# Reshaping a minibinder against a DUF3795 domain-containing protein

The binder covers a stretch of the target, a DUF3795 domain-containing protein, made mostly of loops with flanking helices. This surface offers tryptophan rings, exposed backbone and scattered charges to a minibinder of 74 residues. All structures here are computed, and each verdict reflects a predicted interface rather than a measured affinity.

Target sequence: MMMKLNQMIAVCGLDCKSCDIRRAPNDPEAAQRIVAWFKREGWLKEDEGITEIIERSMYCKGCKGDRSVHWSPDCEILTCCVDDKGHQFCYECSVFPCERLIAWTEQNEGYFEALNRLKTMKEDINR

Starting binder: QNLSRSERLKRRMARLAKKNPRLKQYENILNAALDNGAITEDFLEEAIEAAEKSSKEIRAFIKKHMPHYFHHHQ

Here is the predicted structure of the unmutated complex.
Amino acid sequence: MMMKLNQMIAVCGLDCKSCDIRRAPNDPEAAQRIVAWFKREGWLKEDEGITEIIERSMYCKGCKGDRSVHWSPDCEILTCCVDDKGHQFCYECSVFPCERLIAWTEQNEGYFEALNRLKTMKEDINR
Amino acid sequence: QNLSRSERLKRRMARLAKKNPRLKQYENILNAALDNGAITEDFLEEAIEAAEKSSKEIRAFIKKHMPHYFHHHQ
């Protein structure tokens, strides 16, 4: 239960359980929102839809899944956390929260919420 | 037979994505955008050249020229 929720949390604290790009293969409503977005951007033809995004793997399996099916595979936070330091979450880093993570969270309220989620997760583990 | 420029470019990108599966989503989006007329062959070639240099270069290229790809809520 709690372990499955943590596996759906990105290294940066974003909640991938609620992310439409990750949900698309298993949630038709999320997939339709992704299709609408892609059509607005010109990344799908008007006669294309859910079938095409699934067949072309145009979705995300998360930071802890198959990295070849990841929406931002070279994210600097992901690269630092996993590839360079071998952690599962940024809260495992000795300098958490680092300058890179803080600067990233200043771009978006959702990213700040992600940082807070990591802090809560770290506190829960220490109990 | 003679492949179109689009087909030759897609093959170049496919070879890069085969060697580095982390490029697969960029390949998927760029191919779809080309087919739908949202980008040009020159644009795709520029993206491929960036990818040939490094993953960082194509990421920067996409961030600069296709900013909505990263789903940033600016």

Each candidate is built from the running best, initially the starting binder, and compared with it. Changes always refer to binder residues.

## R22→W, Q25→L and H68→Y

According to the prediction, this candidate binds worse than the running best. In helix 2, binder R22 loses its salt bridge to target D83, and Q25 its hydrogen bonds to the backbone of target S57 and Y59. Loop residue 68 still touches target E41 but no longer hydrogen-bonds to it. The lost polar contacts may matter, but no single change can be blamed.

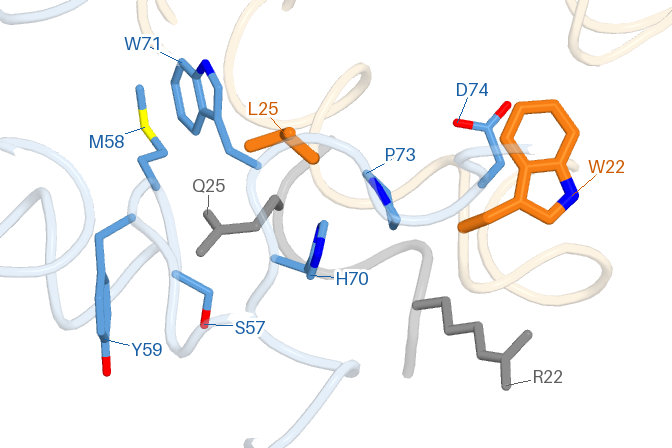
Q25→L and R22→W near target S57, Y59, W71 and P73, with old side chains gray, new ones orange and target residues blue. Here and below, any dashes link polar atoms that lie close in one sampled model; the text counts only contacts that most of the models share.

## Y69→E

With Y69→E, predicted affinity falls sharply. Binder Y69, in the loop near the C-terminus, rests against target W43 and W71 and hydrogen-bonds with the latter. The candidate has no reliable placement, probably because a small, charged carboxylate is a poor substitute for a ring between tryptophans.

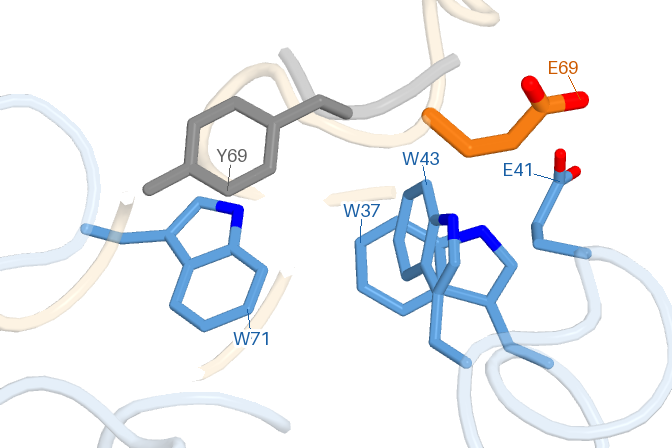
Y69→E overlaid on the earlier pose, with target W43 and W71.

## I29→E

Modelled engagement of the target wanes steeply with I29→E. From helix 2, binder I29 meets the same target pair, W43 and W71. No dependable complex emerges with glutamate, which would presumably have to shed water to sit against these nonpolar faces.

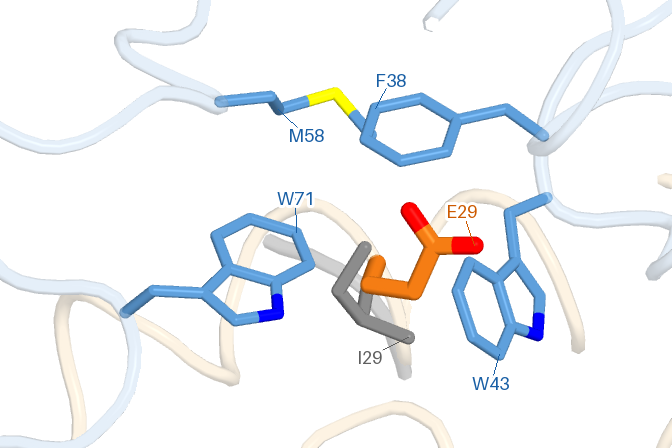
I29→E overlaid on the earlier pose, with target W43, M58 and W71.

## R22→H

The R22→H candidate is predicted to bind about as well as the running best, which stays in place. Histidine keeps the contact with target P73, while giving up both the salt bridge to target D83 and an unfavorable closeness to target R67. These effects may cancel, or both may be minor.

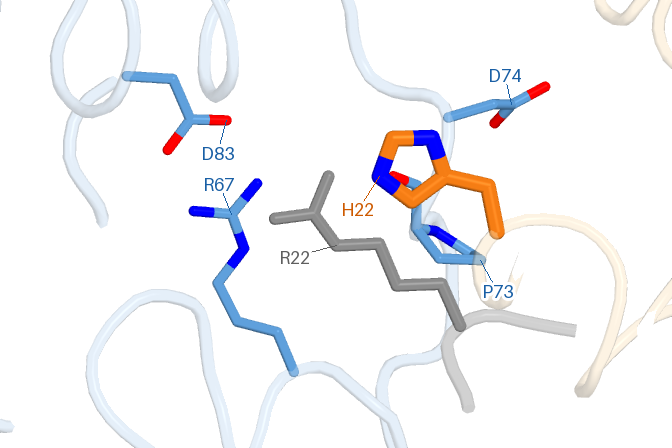
R22→H among target R67, P73, D74 and D83.

## Y69→K

With Y69→K, computed affinity drops a long way, and the binder's position becomes uncertain. Since both charges fare badly here, the likely problem is losing the ring against target W43 and W71, whatever the sign of its replacement.

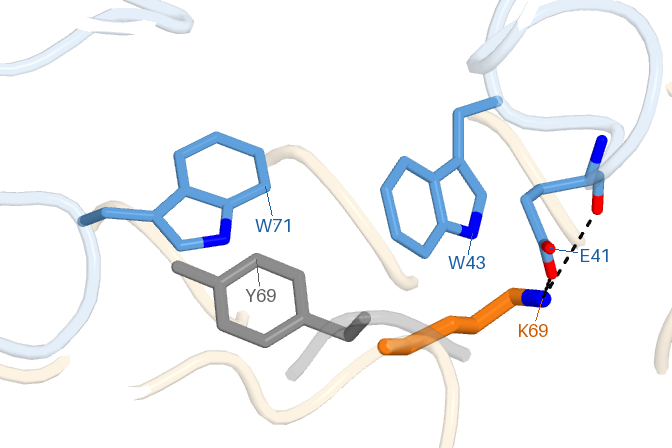
Y69→K beside target E41, W43 and W71.

## M66→S

Predicted engagement fades markedly with M66→S. Binder M66 reaches from its loop to target W43, and the serine candidate has no trustworthy pose. Methionine's long, flexible side chain suits an indole face, whereas serine is probably too short and polar to cover it.

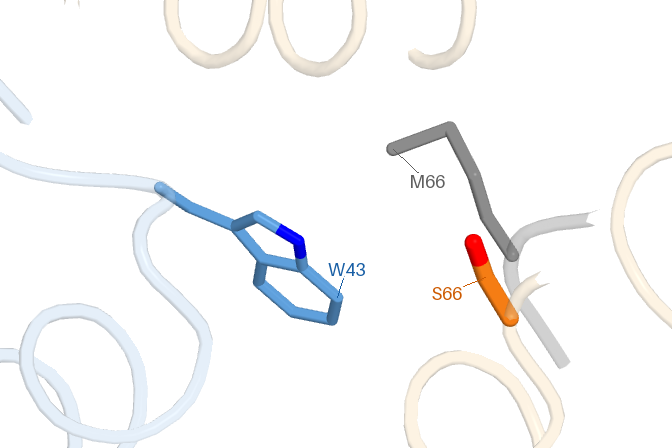
M66→S next to target W43.

## I29→V

According to the prediction, I29→V binds much like the running best and is not kept. Valine is a carbon smaller but still touches target W43 and W71. A branched, nonpolar side chain seems sufficient here.

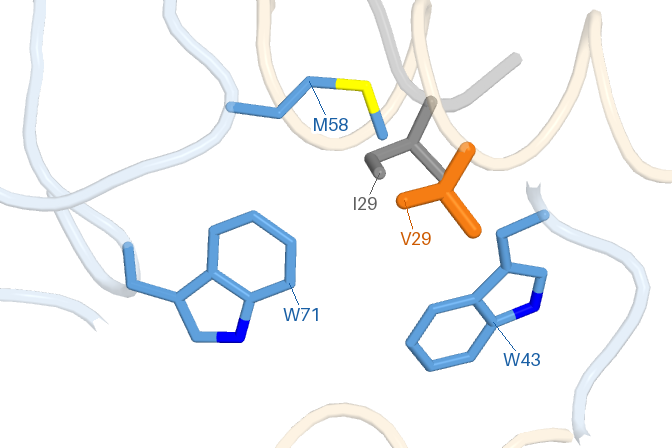
I29→V with target W43, M58 and W71.

## I29→A, N36→H and F70→V

With these changes, expected affinity falls heavily, and no convincing complex forms. Alanine shortens the side chain facing target W43 and W71. Histidine replaces binder N36, in helix 2, which hydrogen-bonds to the backbone of target G42 and L44. Loop residue F70 only grazes target S72. Lost tryptophan coverage is a plausible cause, but the effects cannot be separated.

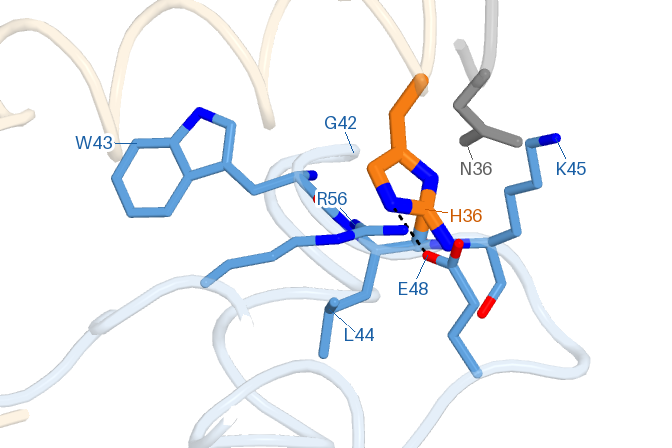
N36→H near target G42, W43, L44 and K45.

## H68→F

Engagement by the H68→F candidate weakens greatly in the model, leaving its pose unresolved. Binder H68 lies against target E41 and hydrogen-bonds to it. Phenylalanine keeps a ring but has no donor for the carboxylate, suggesting that aromatic bulk alone is inadequate here.

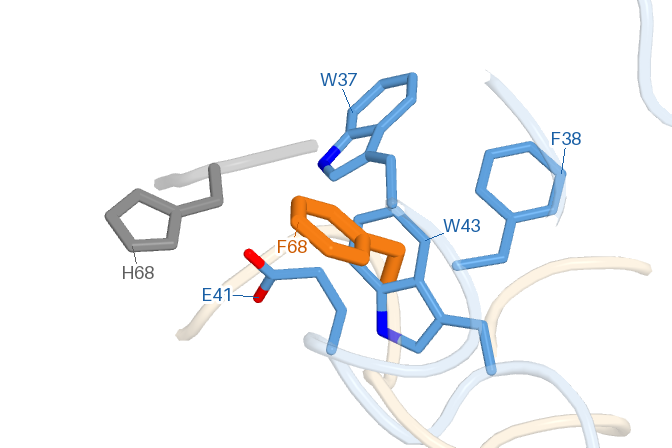
H68→F overlaid on the earlier pose, with target W37, E41 and W43.

## H72→Y

The H72→Y candidate is predicted to bind better and becomes the running best. Binder H72, in the terminal loop, has no lasting target contact. Tyrosine hydrogen-bonds to target D20 and lies against target I34 and W37, so its longer reach appears to extend the interface. Binder K56 also gains a salt bridge to target E76.

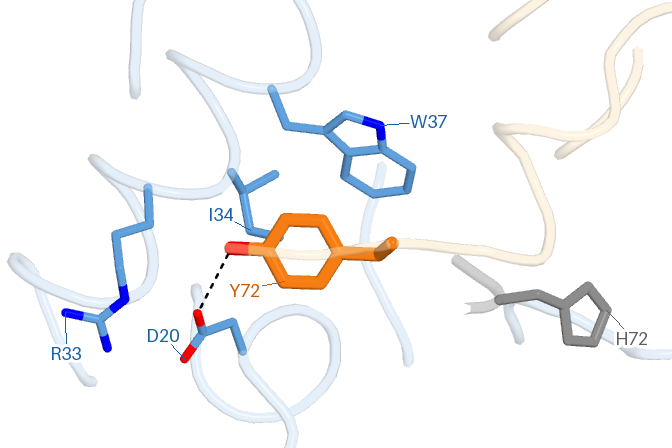
H72→Y near target D20, I34 and W37, with the old binder overlaid on the new pose.

## Q25→L

With Q25→L alone, predicted affinity falls. Leucine touches target M58 and W71 but cannot make glutamine's hydrogen bonds to the backbone of target S57 and Y59. Other contacts shift too, and binder K56 loses its new salt bridge. Leucine's nonpolar contact apparently does not repay these losses.

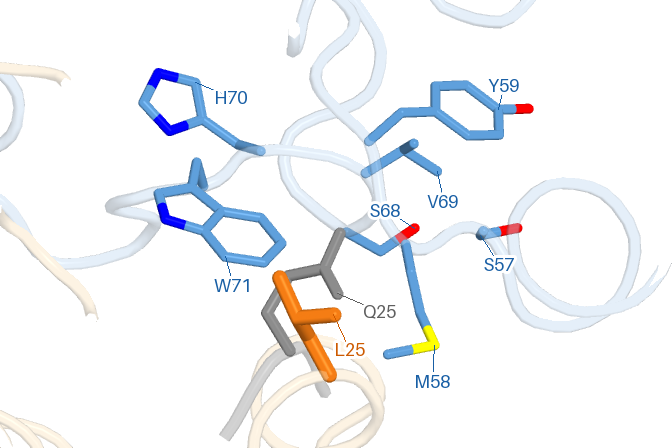
Q25→L among target S57, M58, Y59 and W71.

## Y69→F

Modelled engagement intensifies with Y69→F, which is carried forward. Phenylalanine keeps the contacts with target W43 and W71, retains the hydrogen bond from its own backbone, and adds target P73. The tyrosine's bond to the target W71 backbone disappears, so the hydroxyl seems dispensable. Elsewhere, binder Y26 hydrogen-bonds to the backbone of target P73, and binder R59 replaces K56 as partner to target E76.

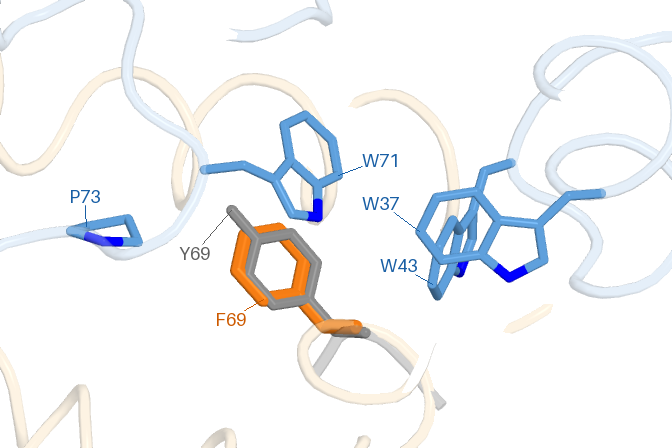
Y69→F with target W37, W43, W71 and P73.

## K56→Y, H68→F and Y72→R

According to the prediction, this candidate binds far worse, with no settled pose. Binder K56, in helix 4, has no steady contact to lose at this stage, while arginine displaces the ring lying on target I34 and W37. H68→F again removes the donor to target E41 and, given its earlier result, could account for the decline alone.

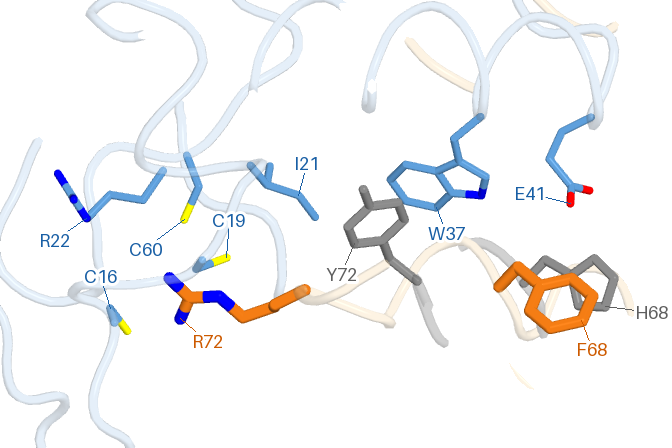
Y72→R and H68→F overlaid on the earlier pose, with target I21, W37 and E41.

## L34→V

With L34→V, computed affinity rises, and this candidate becomes the running best. Neither side chain at this helix 2 position touches the target steadily, and binder I29 even loses its contact with target W71. The contacts do not explain the gain.

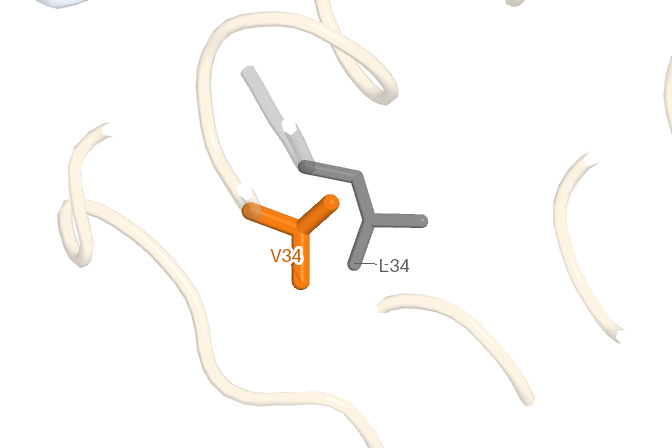
L34→V, with no target residue near enough to be drawn.

## F69→I

Predicted engagement wanes severely with F69→I. Isoleucine retains target W43 and the backbone hydrogen bond to target W71, but no longer nestles against W71 or P73. A compact, branched side chain seems unable to span the site as a flat ring does.

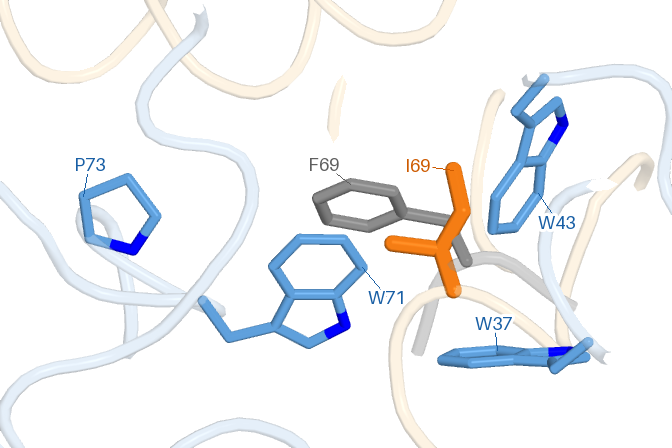
F69→I with target W43, W71 and P73.

## N36→W

The N36→W candidate is expected to bind worse than the running best. Tryptophan spreads over target G42, L44 and K45, keeping the hydrogen bond to the L44 backbone but losing that to G42. Binder M66 also parts from target W43, so the added bulk may disturb the neighboring fit.

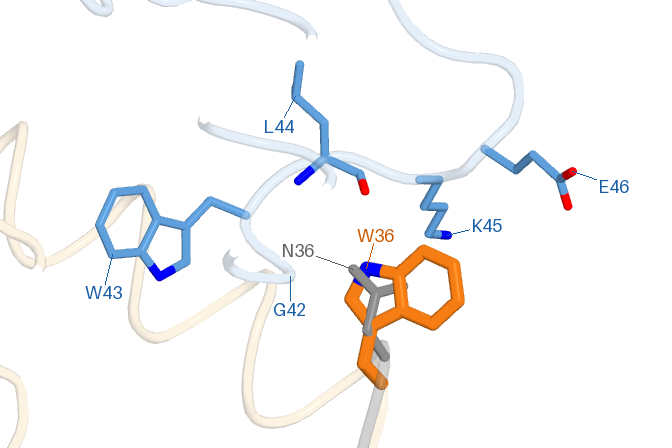
N36→W alongside target G42, L44 and K45.

## F69→L

With F69→L, modelled affinity falls substantially. Leucine touches target W43 and W71 and keeps the backbone hydrogen bond, but misses target P73. Binder N36 also loses its bond to target L44. Tyrosine served without touching P73, so the common shortcoming of leucine and isoleucine is probably their lack of an aromatic ring.

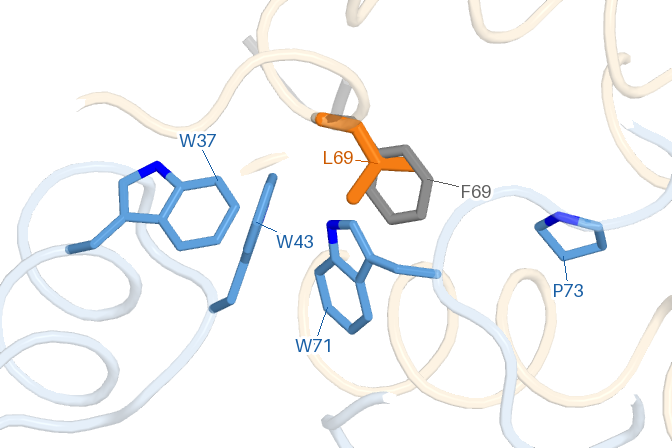
F69→L with target W43, W71 and P73.

## Q25→P, Y26→H and K56→R

Engagement by this candidate is predicted to drop steeply, and its placement is unreliable. Proline removes the amide that bonds to target S57 and Y59 and may distort helix 2. Histidine shrinks the ring against target P73, while binder K56 only brushes target D74. Proline is the natural suspect, though it is not tested alone.

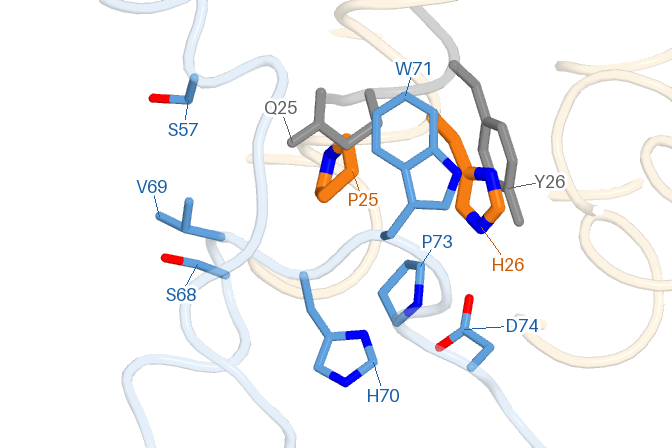
Q25→P and Y26→H near target S57, W71 and P73.

## Q25→M, N28→R and Y72→P

According to the prediction, this candidate binds better, and its changes are all kept. Methionine gives up glutamine's hydrogen bonds but contacts target M58, W71 and, unlike leucine, V69. Arginine, also in helix 2, preserves binder N28's hydrogen bond to the target R56 backbone and adds one to that of target S68. Proline keeps target W37 while releasing D20 and I34. Binder N20 and R22 gain hydrogen bonds with target D74, although R22 loses a salt bridge to it. The longer side chains may fit this surface better, but credit belongs to the combination.

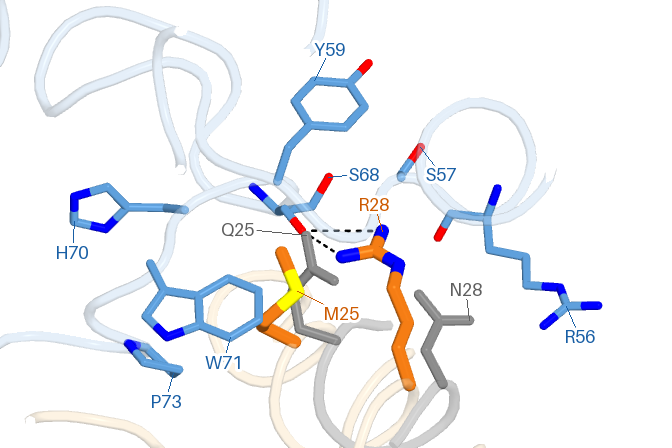
Q25→M and N28→R among target R56, S57, S68 and W71.

## The resulting design

This last candidate is the best overall, with a confidently modelled interface and far better predicted binding than the start. It carries Q25→M, N28→R, L34→V, Y69→F and H72→P, the last by way of tyrosine.

Final binder: QNLSRSERLKRRMARLAKKNPRLKMYERILNAAVDNGAITEDFLEEAIEAAEKSSKEIRAFIKKHMPHFFHPHQ

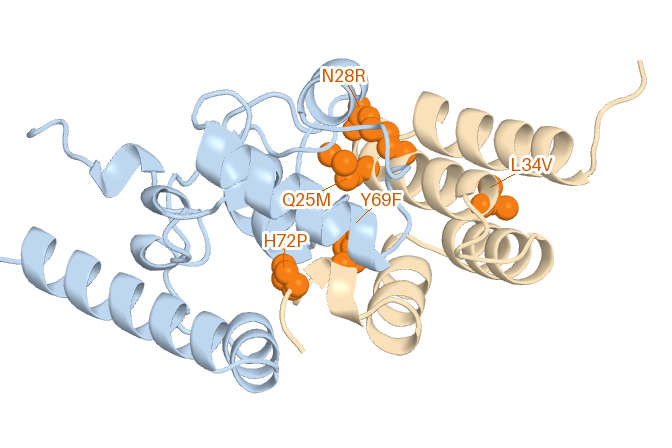
The final complex, with the target pale blue, the binder pale orange and side chains that differ from the start as orange spheres.

## What this target wants from a binder

The predictions favor nonpolar cover for target W43 and W71. Binder position 69 needs an aromatic ring, with phenylalanine ahead of tyrosine. Position 29 accepts isoleucine or valine, and methionine at 66 suits target W43.

Around that center, the models favor histidine at binder position 68 to hydrogen-bond with target E41, and asparagine at 36 for the backbone near target G42. Binder position 72 can reach target W37 with tyrosine or, in combination with M25 and R28, with proline. Position 22 tolerates histidine, and valine at 34 helps for reasons the contacts leave open.

The predictions argue against a charge at binder position 69, glutamate at 29, aliphatic substitutes for the ring at 69, serine at 66, phenylalanine at 68, tryptophan at 36 and leucine at 25.